# Swapping residues in a nanobody against RsfS from a Clostridiales bacterium

Target, ribosomal silencing factor RsfS: MEKQLLIQKITSILLDKKCKNVLSIDVSEKTDVTEAYVVCSARNPSAAKAAYEELCAKLEPEDVYTAGVDGLREGKWIVMDYGKVIVHIFHTSMRDLYQFEKLWSDEDGKNVTRYEDEE

Starting nanobody: QVQLQESGGGLVQAGGSLRLSCAKSGRPRILYEVGWFRQAPGKEREFVAAIIGFFGTTNYADSVKGRFTILRDKGMNTAYLQMNSLEPEDTAVYYCAAKGISQIDSDEFSFWGQGTQVTVSS

Here is the predicted structure of the unmutated complex.
């Protein structure tokens, strides 16, 4: 699946699951680890795990599978490795979401796309 | 599984400098903490330095403060230990170690390299 389409599908699914502060960051010129991050906040560990499950449920029928998952047991910071895109689902108690984007954003922020929260 | 590979060890004269590298491969690709430990012959392994979290907070053992600097590349794939003003007492095998996100609350590092020898002659 093409990177931009994958980002659109991931961000749409996260918004539908009522994740907050959804954004994507193009890191292709900043690291060799991946091409993009998608970042969001979930209100509690159960909500973070539910977002993880929904991503699996919606993407697996399209033959999109995570290459690896970390932090799932605790649900405080879940990382889903889709290769070209890595998803970070933070519990809101992990208060560094804004600082995460500062770490990877360009000075003018053009590599960051913010998605409007739903309701 | 994460694999850690140290390099940059060797023989150096007292007062000299050496830079160790720790290359990471495998999964998870995001590590929370990377540290350096060392073990001299007949001694227990001891903490040297660590770089922690996304912001790169650093910790150092008192014996190396001001002489050693831990660094990490932006991609978080490689950590370095810059060792300046080396003393014969710094002679040891140096080990790279790391924690993944699921180990954030643990005192123990889950991943270890095989070590690189540093020898400081007078």
């Amino acid at each position: 699946m093409e990177k931009q389409l994958l980002i659109q599908k991931i961000t749409s699914i996260l918004l539908d699951k009522k994740c907050k502060n959804v954004l994507s960051i193009d890191v292709s010129e900043k690291t060799d680890v991946t091409e993009a991050y998608v970042v969001c906040s979930a209100r509690n560990p159960s909500a973070a795990k539910a977002a993880y499950e929904e991503l699996c449920a919606k993407l697996e029928p399209e033959d999109v599978y995570t290459a690896g998952v970390d932090g799932l047991r605790e649900g405080k910071w879940i990382v889903m490795d889709y290769g070209k895109v890595i998803v970070h689902i933070f519990h809101t108690s992990m208060r560094d979401l804004y600082q995460f984007e500062k770490l990877w954003s360009d000075e003018d922020g053009k590599n960051v796309t913010r998605y409007e929260d739903e309701e | 599984q994460v694999q850690l590979q140290e390099s940059g060890g060797g023989l150096v004269q007292a007062g000299g400098s050496l830079r160790l590298s720790c290359a990471k491969s495998g999964r998870p690709r995001i590590l929370y903490e990377v540290g350096w430990f060392r073990q001299a012959p007949g001694k227990e392994r001891e903490f040297v330095a660590a770089i922690i979290g996304f912001f790169g907070t650093t910790n150092y053992a008192d014996s190396v403060k001001g002489r050693f600097t831990i660094l990490r590349d932006k991609g978080m794939n490689t950590a370095y230990l810059q060792m300046n003003s080396l003393e014969p007492e710094d002679t040891a095998v140096y080990y790279c170690a790391a924690k993944g996100i699921s180990q954030i609350d643990s005192d123990e590092f889950s991943f270890w390299g095989q070590g690189t020898q540093v020898t400081v002659s007078s």

Structures and binding outcomes alike are computed predictions, not measurements; numbering runs sequentially along each chain.

## Pro28 to Ile, Ile30 to Val, Ile52 to Arg, Ile101 to Val

As a variant of the parent sequence, here the starting nanobody, the one carrying proline 28 to isoleucine, isoleucine 30 to valine, isoleucine 52 to arginine and isoleucine 101 to valine was predicted to be a weaker binder. Positions 28 and 30 sit in CDR1, 52 in CDR2 and 101 in CDR3. Neither sequence could be placed on the target with confidence, so no contacts explain the drop. The starting nanobody stayed the parent.

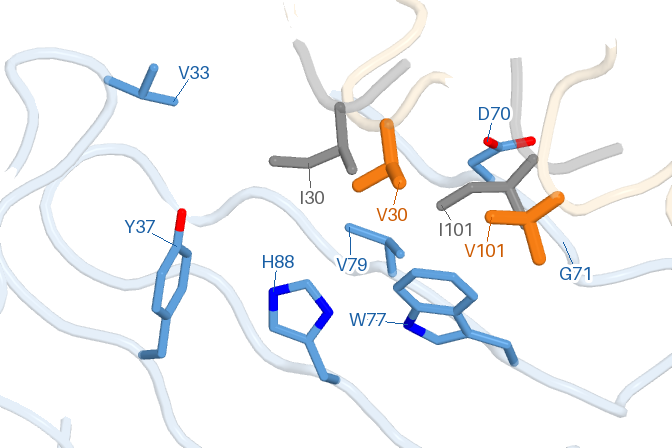
Isoleucine 101 to valine and isoleucine 30 to valine, old side chains gray and new ones orange, near target residues Val33, Asp70, Trp77, Val79 and His88 in blue. Only one of the repeated predictions is pictured each time, with dashes for its possible hydrogen bonds; the text follows the consensus of the predictions, so the two can differ.

## Ile30 to Leu, Gly100 to Ala, Ile101 to Val, Ser102 to Thr

Against the target, the form with isoleucine 30 to leucine in CDR1, plus glycine 100 to alanine, isoleucine 101 to valine and serine 102 to threonine in CDR3, was predicted to perform worse than the parent sequence. All four swaps were small, and each kept the general character of its side chain. With no trustworthy pose before or after, the cause stays open. The parent was unchanged.

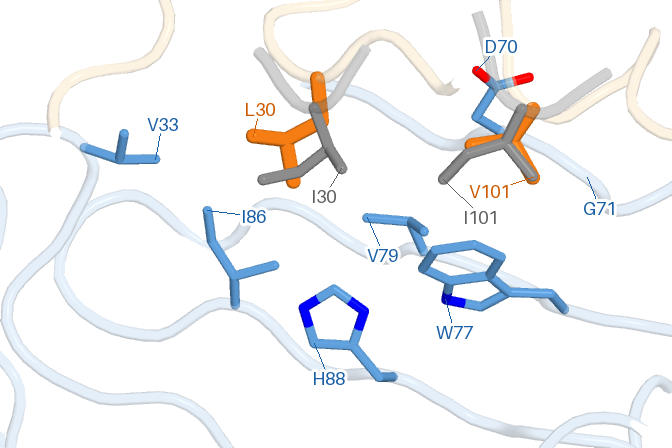
Isoleucine 30 to leucine and isoleucine 101 to valine, near target residues Val33, Asp70, Trp77, Val79, Ile86 and His88.

## Arg29 to Tyr, Ile101 to Lys

As a result of arginine 29 to tyrosine in CDR1 and isoleucine 101 to lysine in CDR3, predicted affinity decreased. The pair removed a positive charge from one loop and added one to another, but the model gave no dependable contacts for either sequence, so charge can't be blamed with any confidence. The starting nanobody remained the parent.

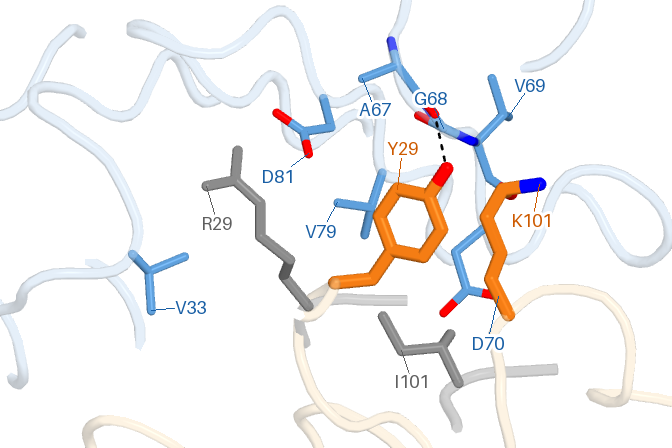
Arginine 29 to tyrosine and isoleucine 101 to lysine, near target residues Val33, Ala67, Asp70, Val79 and Asp81.

## Phe55 to Asn, Gly100 to Thr

Under phenylalanine 55 to asparagine in CDR2 and glycine 100 to threonine in CDR3, predicted affinity for the target went up by a large margin. This variant became the new parent sequence. Asn55 made no lasting contact with the target, and Thr100 only grazed the target's Asp70. Those contacts are too slight to explain so large a gain, and the two swaps were not separated.

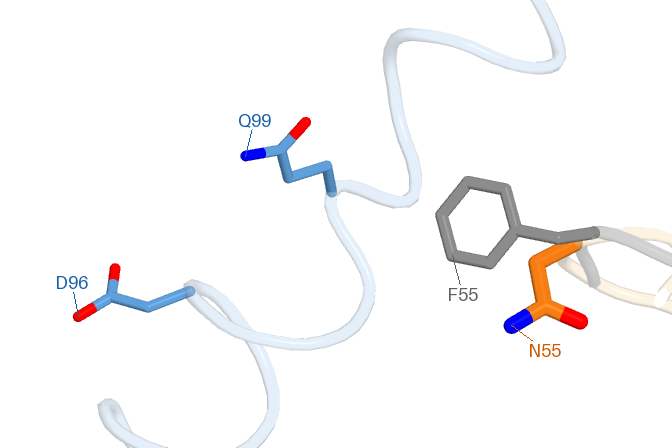
Phenylalanine 55 to asparagine, near target residues Asp96 and Gln99.

## Ile30 to Ser, Thr100 to Gly, Ile101 to Pro, Gln103 to Glu

What the variant with isoleucine 30 to serine, threonine 100 to glycine, isoleucine 101 to proline and glutamine 103 to glutamate did to predicted binding, relative to the parent sequence, was reduce it sharply. In CDR1, Ile30 had packed against the target's Ile86 and His88; Ser30 rested on Trp77 instead. In CDR3, Pro101 still packed on Asp70 and Trp77 but lost the backbone hydrogen bond Ile101 had made to Asp70. Residue 100 still grazed Asp70, and residue 103 had no steady contact either way. Elsewhere, binder Arg29 lost its hydrogen bond to the backbone of Gly83. Serine's small, polar side chain probably suited the greasy Ile86 poorly. The parent stayed.

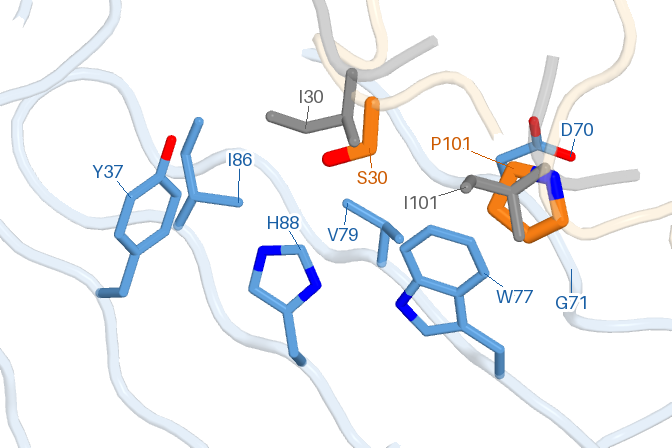
Isoleucine 101 to proline and isoleucine 30 to serine, near target residues Asp70, Trp77, Val79, Ile86 and His88.

## Arg29 to Leu, Tyr32 to Lys, Ile101 to Val, Ser102 to Val

Think of arginine 29 to leucine, tyrosine 32 to lysine, isoleucine 101 to valine and serine 102 to valine as a large predicted downgrade to binding. In the parent, Arg29 formed a salt bridge with the target's Asp81 and hydrogen bonds to the backbone of Val33 and Gly83, while Tyr32 packed on Trp77. Ile101 also packed on Trp77, and Ser102 hydrogen-bonded to Asp70. The variant had no reliable pose. Leucine has no charge to offer Asp81, which may have contributed. The parent was kept.

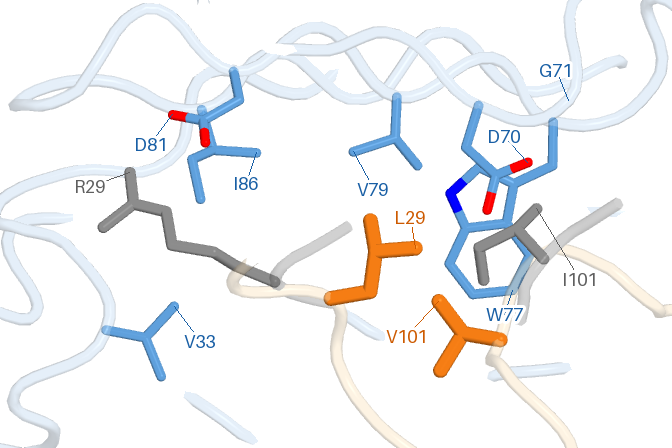
Arginine 29 to leucine and isoleucine 101 to valine, near target residues Val33, Asp70, Trp77, Asp81 and Ile86.

## Arg29 to Thr, Tyr32 to Gly

As a variant of the parent sequence, arginine 29 to threonine with tyrosine 32 to glycine was predicted to be a far weaker binder. Both residues sit in CDR1. The swaps removed the side chains behind the Asp81 salt bridge and the packing on the target's Trp77, and the model no longer found a confident placement. Threonine is uncharged and glycine has no side chain, so losing both anchors is a plausible cause. The parent held its place.

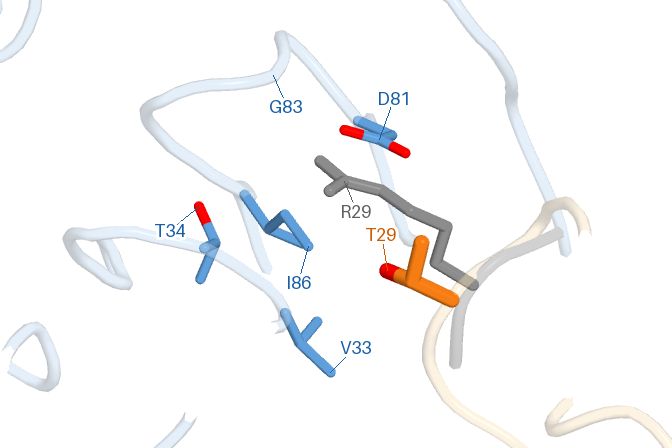
Arginine 29 to threonine, near target residues Val33, Thr34, Asp81, Gly83 and Ile86.

## Pro28 to Tyr, Ile30 to Ala, Phe54 to Asn, Ile101 to Thr

Against the target, the form with proline 28 to tyrosine, isoleucine 30 to alanine, phenylalanine 54 to asparagine and isoleucine 101 to threonine was predicted to perform far worse than the parent sequence. Pro28 had packed on the target's Asp70, Ile30 on Ile86 and His88, and Ile101 on Asp70 and Trp77. In CDR2, Phe54 had packed on Trp77 and Tyr98. None of this could be traced in the variant, which lacked a clear pose. Alanine and asparagine offer less greasy surface, a likely handicap here. The parent didn't change.

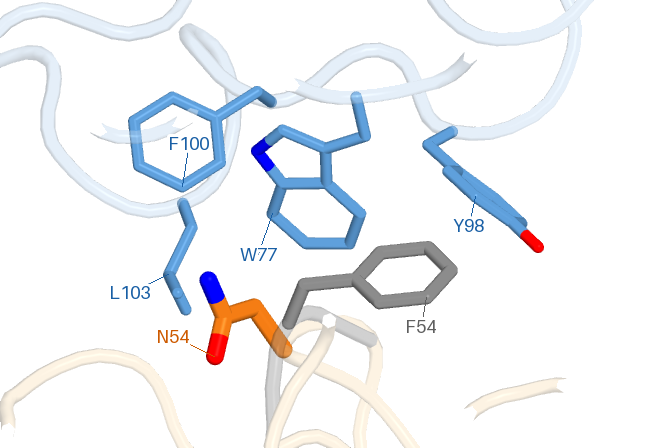
Phenylalanine 54 to asparagine, the variant laid onto the earlier design's pose, near target residues Trp77, Tyr98, Phe100 and Leu103.

## Pro28 to Ala, Ile101 to Val

As a result of proline 28 to alanine in CDR1 and isoleucine 101 to valine in CDR3, predicted affinity decreased greatly. Pro28 had packed on the target's Asp70; Ile101 had packed on Asp70 and Trp77 and made a backbone hydrogen bond to Asp70. The variant's pose was too uncertain to show what replaced them. Both swaps trimmed the side chain, but that seems a thin explanation for so big a fall. The parent stood.

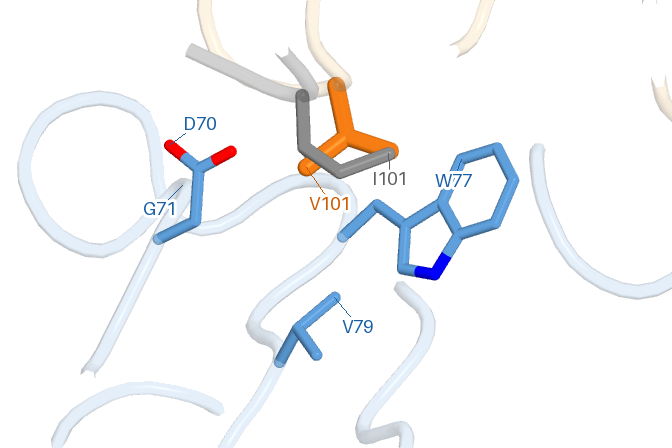
Isoleucine 101 to valine, near target residues Asp70, Gly71, Trp77 and Val79.

## Ile30 to Phe, Ser102 to Ile

Under isoleucine 30 to phenylalanine and serine 102 to isoleucine, predicted affinity for the target went down steeply. Ile30 had packed on the target's Ile86 and His88, and Ser102 had hydrogen-bonded to Asp70 through both side chain and backbone. No confident pose survived. Isoleucine's side chain cannot hydrogen-bond, so the loss at 102 may have mattered, though Phe30 arrived alongside it. The parent was retained.

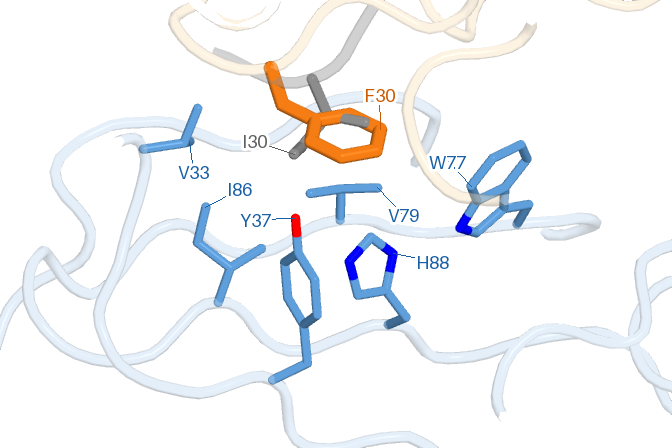
Isoleucine 30 to phenylalanine, near target residues Val33, Trp77, Val79, Ile86 and His88.

## Arg29 to Thr, Tyr32 to Arg, Gly53 to Ser, Ile101 to Tyr

What the variant with arginine 29 to threonine, tyrosine 32 to arginine, glycine 53 to serine and isoleucine 101 to tyrosine did to predicted binding, relative to the parent sequence, was reduce it heavily. The parent's Arg29 bridged to the target's Asp81, Tyr32 and Ile101 packed on Trp77, and Gly53 in CDR2 just brushed Leu103. The variant's contacts could not be resolved. Removing the charge opposite Asp81 probably hurt, and the arginine placed at 32 did not make up for it. The parent carried on.

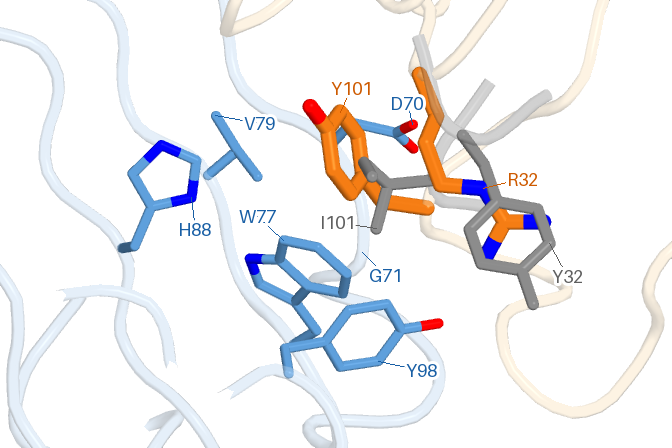
Isoleucine 101 to tyrosine and tyrosine 32 to arginine, near target residues Asp70, Trp77, Val79, His88 and Tyr98.

## Asn55 to Phe, Thr57 to Lys, Thr100 to Gly, Ile101 to Pro

Think of asparagine 55 to phenylalanine, threonine 57 to lysine, threonine 100 to glycine and isoleucine 101 to proline as a predicted downgrade to binding, a plain one. In CDR2, Phe55 gained packing on the target's Gln99, while residue 57 had no steady contact before or after. In CDR3, Gly100 still grazed Asp70, and Pro101 packed on Asp70, Trp77 and Val79 but lost the backbone hydrogen bond to Asp70. Nearby, Phe54 gave up Tyr98 for Phe90. Proline's backbone is poorer at hydrogen bonding, which may account for part of the loss. The parent remained.

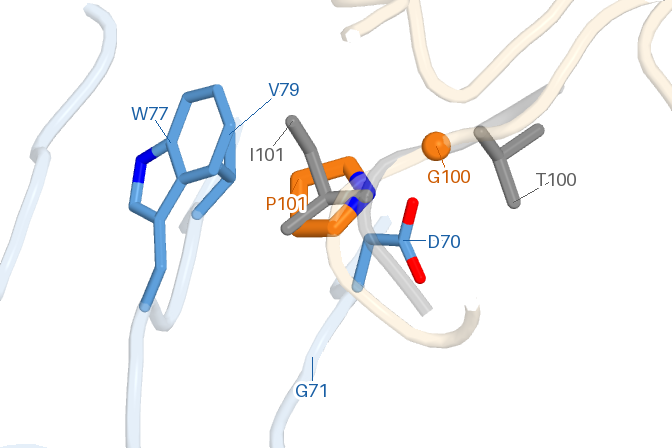
Isoleucine 101 to proline and threonine 100 to glycine, near target residues Asp70, Gly71, Trp77 and Val79.

## Arg29 to Gly, Ser102 to Asn

As a variant of the parent sequence, arginine 29 to glycine with serine 102 to asparagine was predicted to be a much weaker binder. Arg29 had supplied the salt bridge to the target's Asp81, and Ser102 the hydrogen bonds to Asp70. The model could not place the variant dependably. Glycine cannot replace arginine's charge, a reasonable suspect; asparagine is still polar, so its part is less clear. The parent was unaltered.

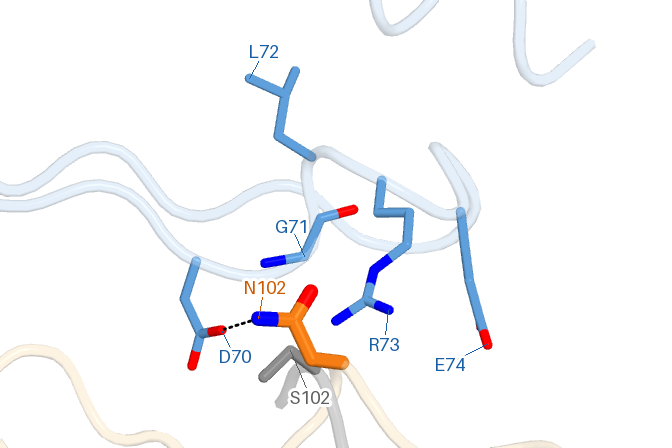
Serine 102 to asparagine, near target residues Asp70, Gly71, Leu72, Arg73 and Glu74.

## Ile30 to Val, Phe54 to Pro, Ile101 to Thr, Ile104 to Leu

Against the target, the form with isoleucine 30 to valine, phenylalanine 54 to proline, isoleucine 101 to threonine and isoleucine 104 to leucine was predicted to perform better than the parent sequence, and it became the new parent. Val30 kept Ile86 and His88 and added Val79. Pro54 kept Trp77 and Tyr98 and added Phe100. Thr101 exchanged a backbone bond to Asp70 for side-chain hydrogen bonds to the backbone of Gly71 and Trp77, and Leu104 spread from Trp77 to Lys76 and Met94. Binder Lys74 lost its contacts with Leu103. The wider greasy contact probably helped, but no single swap can claim the gain.

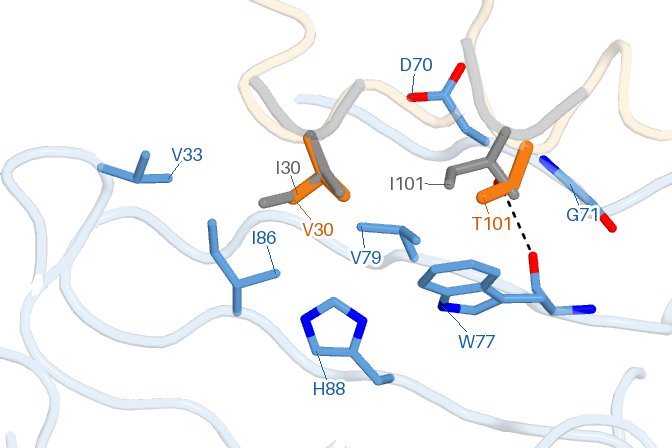
Isoleucine 101 to threonine and isoleucine 30 to valine, near target residues Asp70, Gly71, Trp77, Val79, Ile86 and His88.

## Gly53 to Trp, Thr100 to Lys

As a result of glycine 53 to tryptophan and threonine 100 to lysine, predicted affinity decreased by a wide margin. Gly53 had merely skimmed the target's Tyr98, whereas Trp53 packed on Trp77, His88, Phe100 and Trp104. Lys100 still packed on Asp70 but lost Thr100's hydrogen bond to it. Meanwhile, Arg27 stopped packing on Asp81 and Pro54 on Phe100. Tryptophan's bulk may have displaced these neighbors, so its new contacts came at a cost. The parent stayed in place.

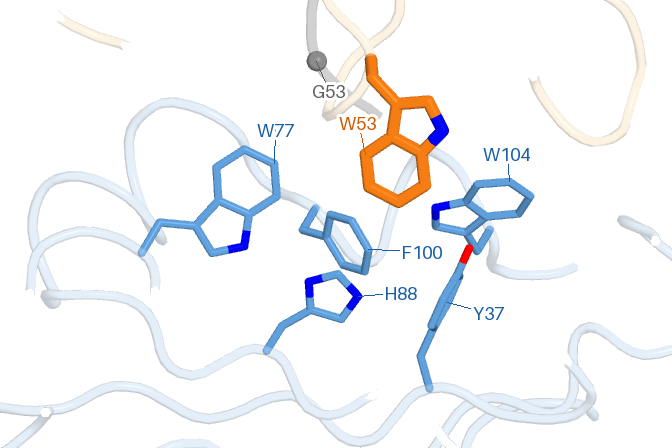
Glycine 53 to tryptophan, the old binder laid onto the new pose, near target residues Tyr37, Trp77, His88, Phe100 and Trp104.

## Arg27 to Trp, Thr101 to Tyr

Under arginine 27 to tryptophan in CDR1 and threonine 101 to tyrosine in CDR3, predicted affinity for the target went down drastically. Arg27 had formed a salt bridge with the target's Asp81 and packed on Ala67; Thr101 had hydrogen-bonded to the backbone of Gly71 and Trp77. The variant had no pose worth reading. Tryptophan carries no charge to pair with Asp81, a likely contributor. The parent was not replaced.

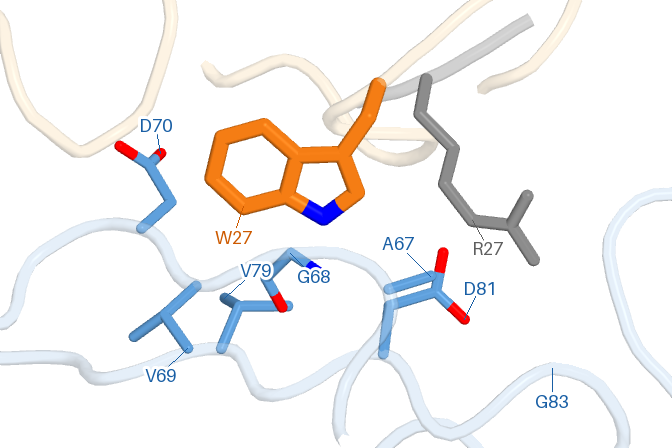
Arginine 27 to tryptophan, near target residues Ala67, Asp70, Val79, Asp81 and Gly83.

## Val30 to Arg, Tyr32 to Phe, Thr101 to Asp, Leu104 to Ile

What the variant with valine 30 to arginine, tyrosine 32 to phenylalanine, threonine 101 to aspartate and leucine 104 to isoleucine did to predicted binding, relative to the parent sequence, was reduce it severely. Val30 had packed on the target's Val79, Ile86 and His88, and Tyr32 had both packed on and hydrogen-bonded to Tyr98. Thr101 had bonded to the backbone of Gly71 and Trp77, and Leu104 had packed on Lys76, Trp77 and Met94. The variant's placement was unclear. A charged arginine is a poor match for Val79 and Ile86, which may be part of the reason. The parent therefore finished as the overall best.

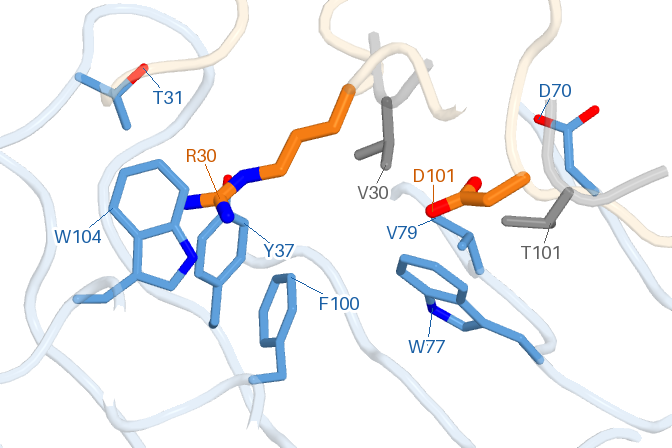
Threonine 101 to aspartate and valine 30 to arginine, the variant laid onto the earlier design's pose, near target residues Asp70, Trp77, Val79, Phe100 and Trp104.

Final nanobody: QVQLQESGGGLVQAGGSLRLSCAKSGRPRVLYEVGWFRQAPGKEREFVAAIIGPNGTTNYADSVKGRFTILRDKGMNTAYLQMNSLEPEDTAVYYCAAKTTSQLDSDEFSFWGQGTQVTVSS

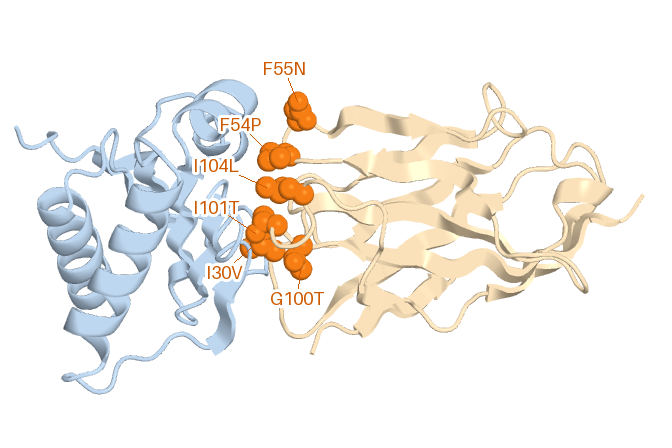
The whole final complex, target pale blue and binder pale orange, with the side chains that differ from the start as orange spheres.

## What this target wants from a binder

The final nanobody was predicted to bind far better than the start, with a moderately confident interface. Since every variant combined swaps, these lessons are what the predictions favor, not proof about single residues.

In CDR1, they favor keeping arginine at 27 and 29, where positive charge meets the target's Asp81. Every variant that replaced either one lost. Position 30 favors a mid-sized greasy side chain against Val79, Ile86 and His88: valine was in the best design, though it also appeared in an early loser. Tyrosine at 32 can both pack on Trp77 and bond to Tyr98, and no replacement fared well.

In CDR2, proline 54 suits the aromatic patch of Trp77, Tyr98 and Phe100. Asparagine 55 came in with a gain, and restoring phenylalanine came with a loss. Glycine 53 is best left small.

In CDR3, the predictions favor small, hydrogen-bonding side chains: threonine at 100 near Asp70, threonine at 101 and serine at 102 near Gly71. Threonine 101 also appeared in a losing combination, so its value may depend on its partners. Leucine at 104 suits Trp77 and Met94, and Asp105, never varied, pairs with Lys76.

What to avoid is stripping the charge facing Asp81, putting charge or polarity at 30, or adding bulk at 53 or 101. New contacts alone are no guarantee, as tryptophan 53 showed.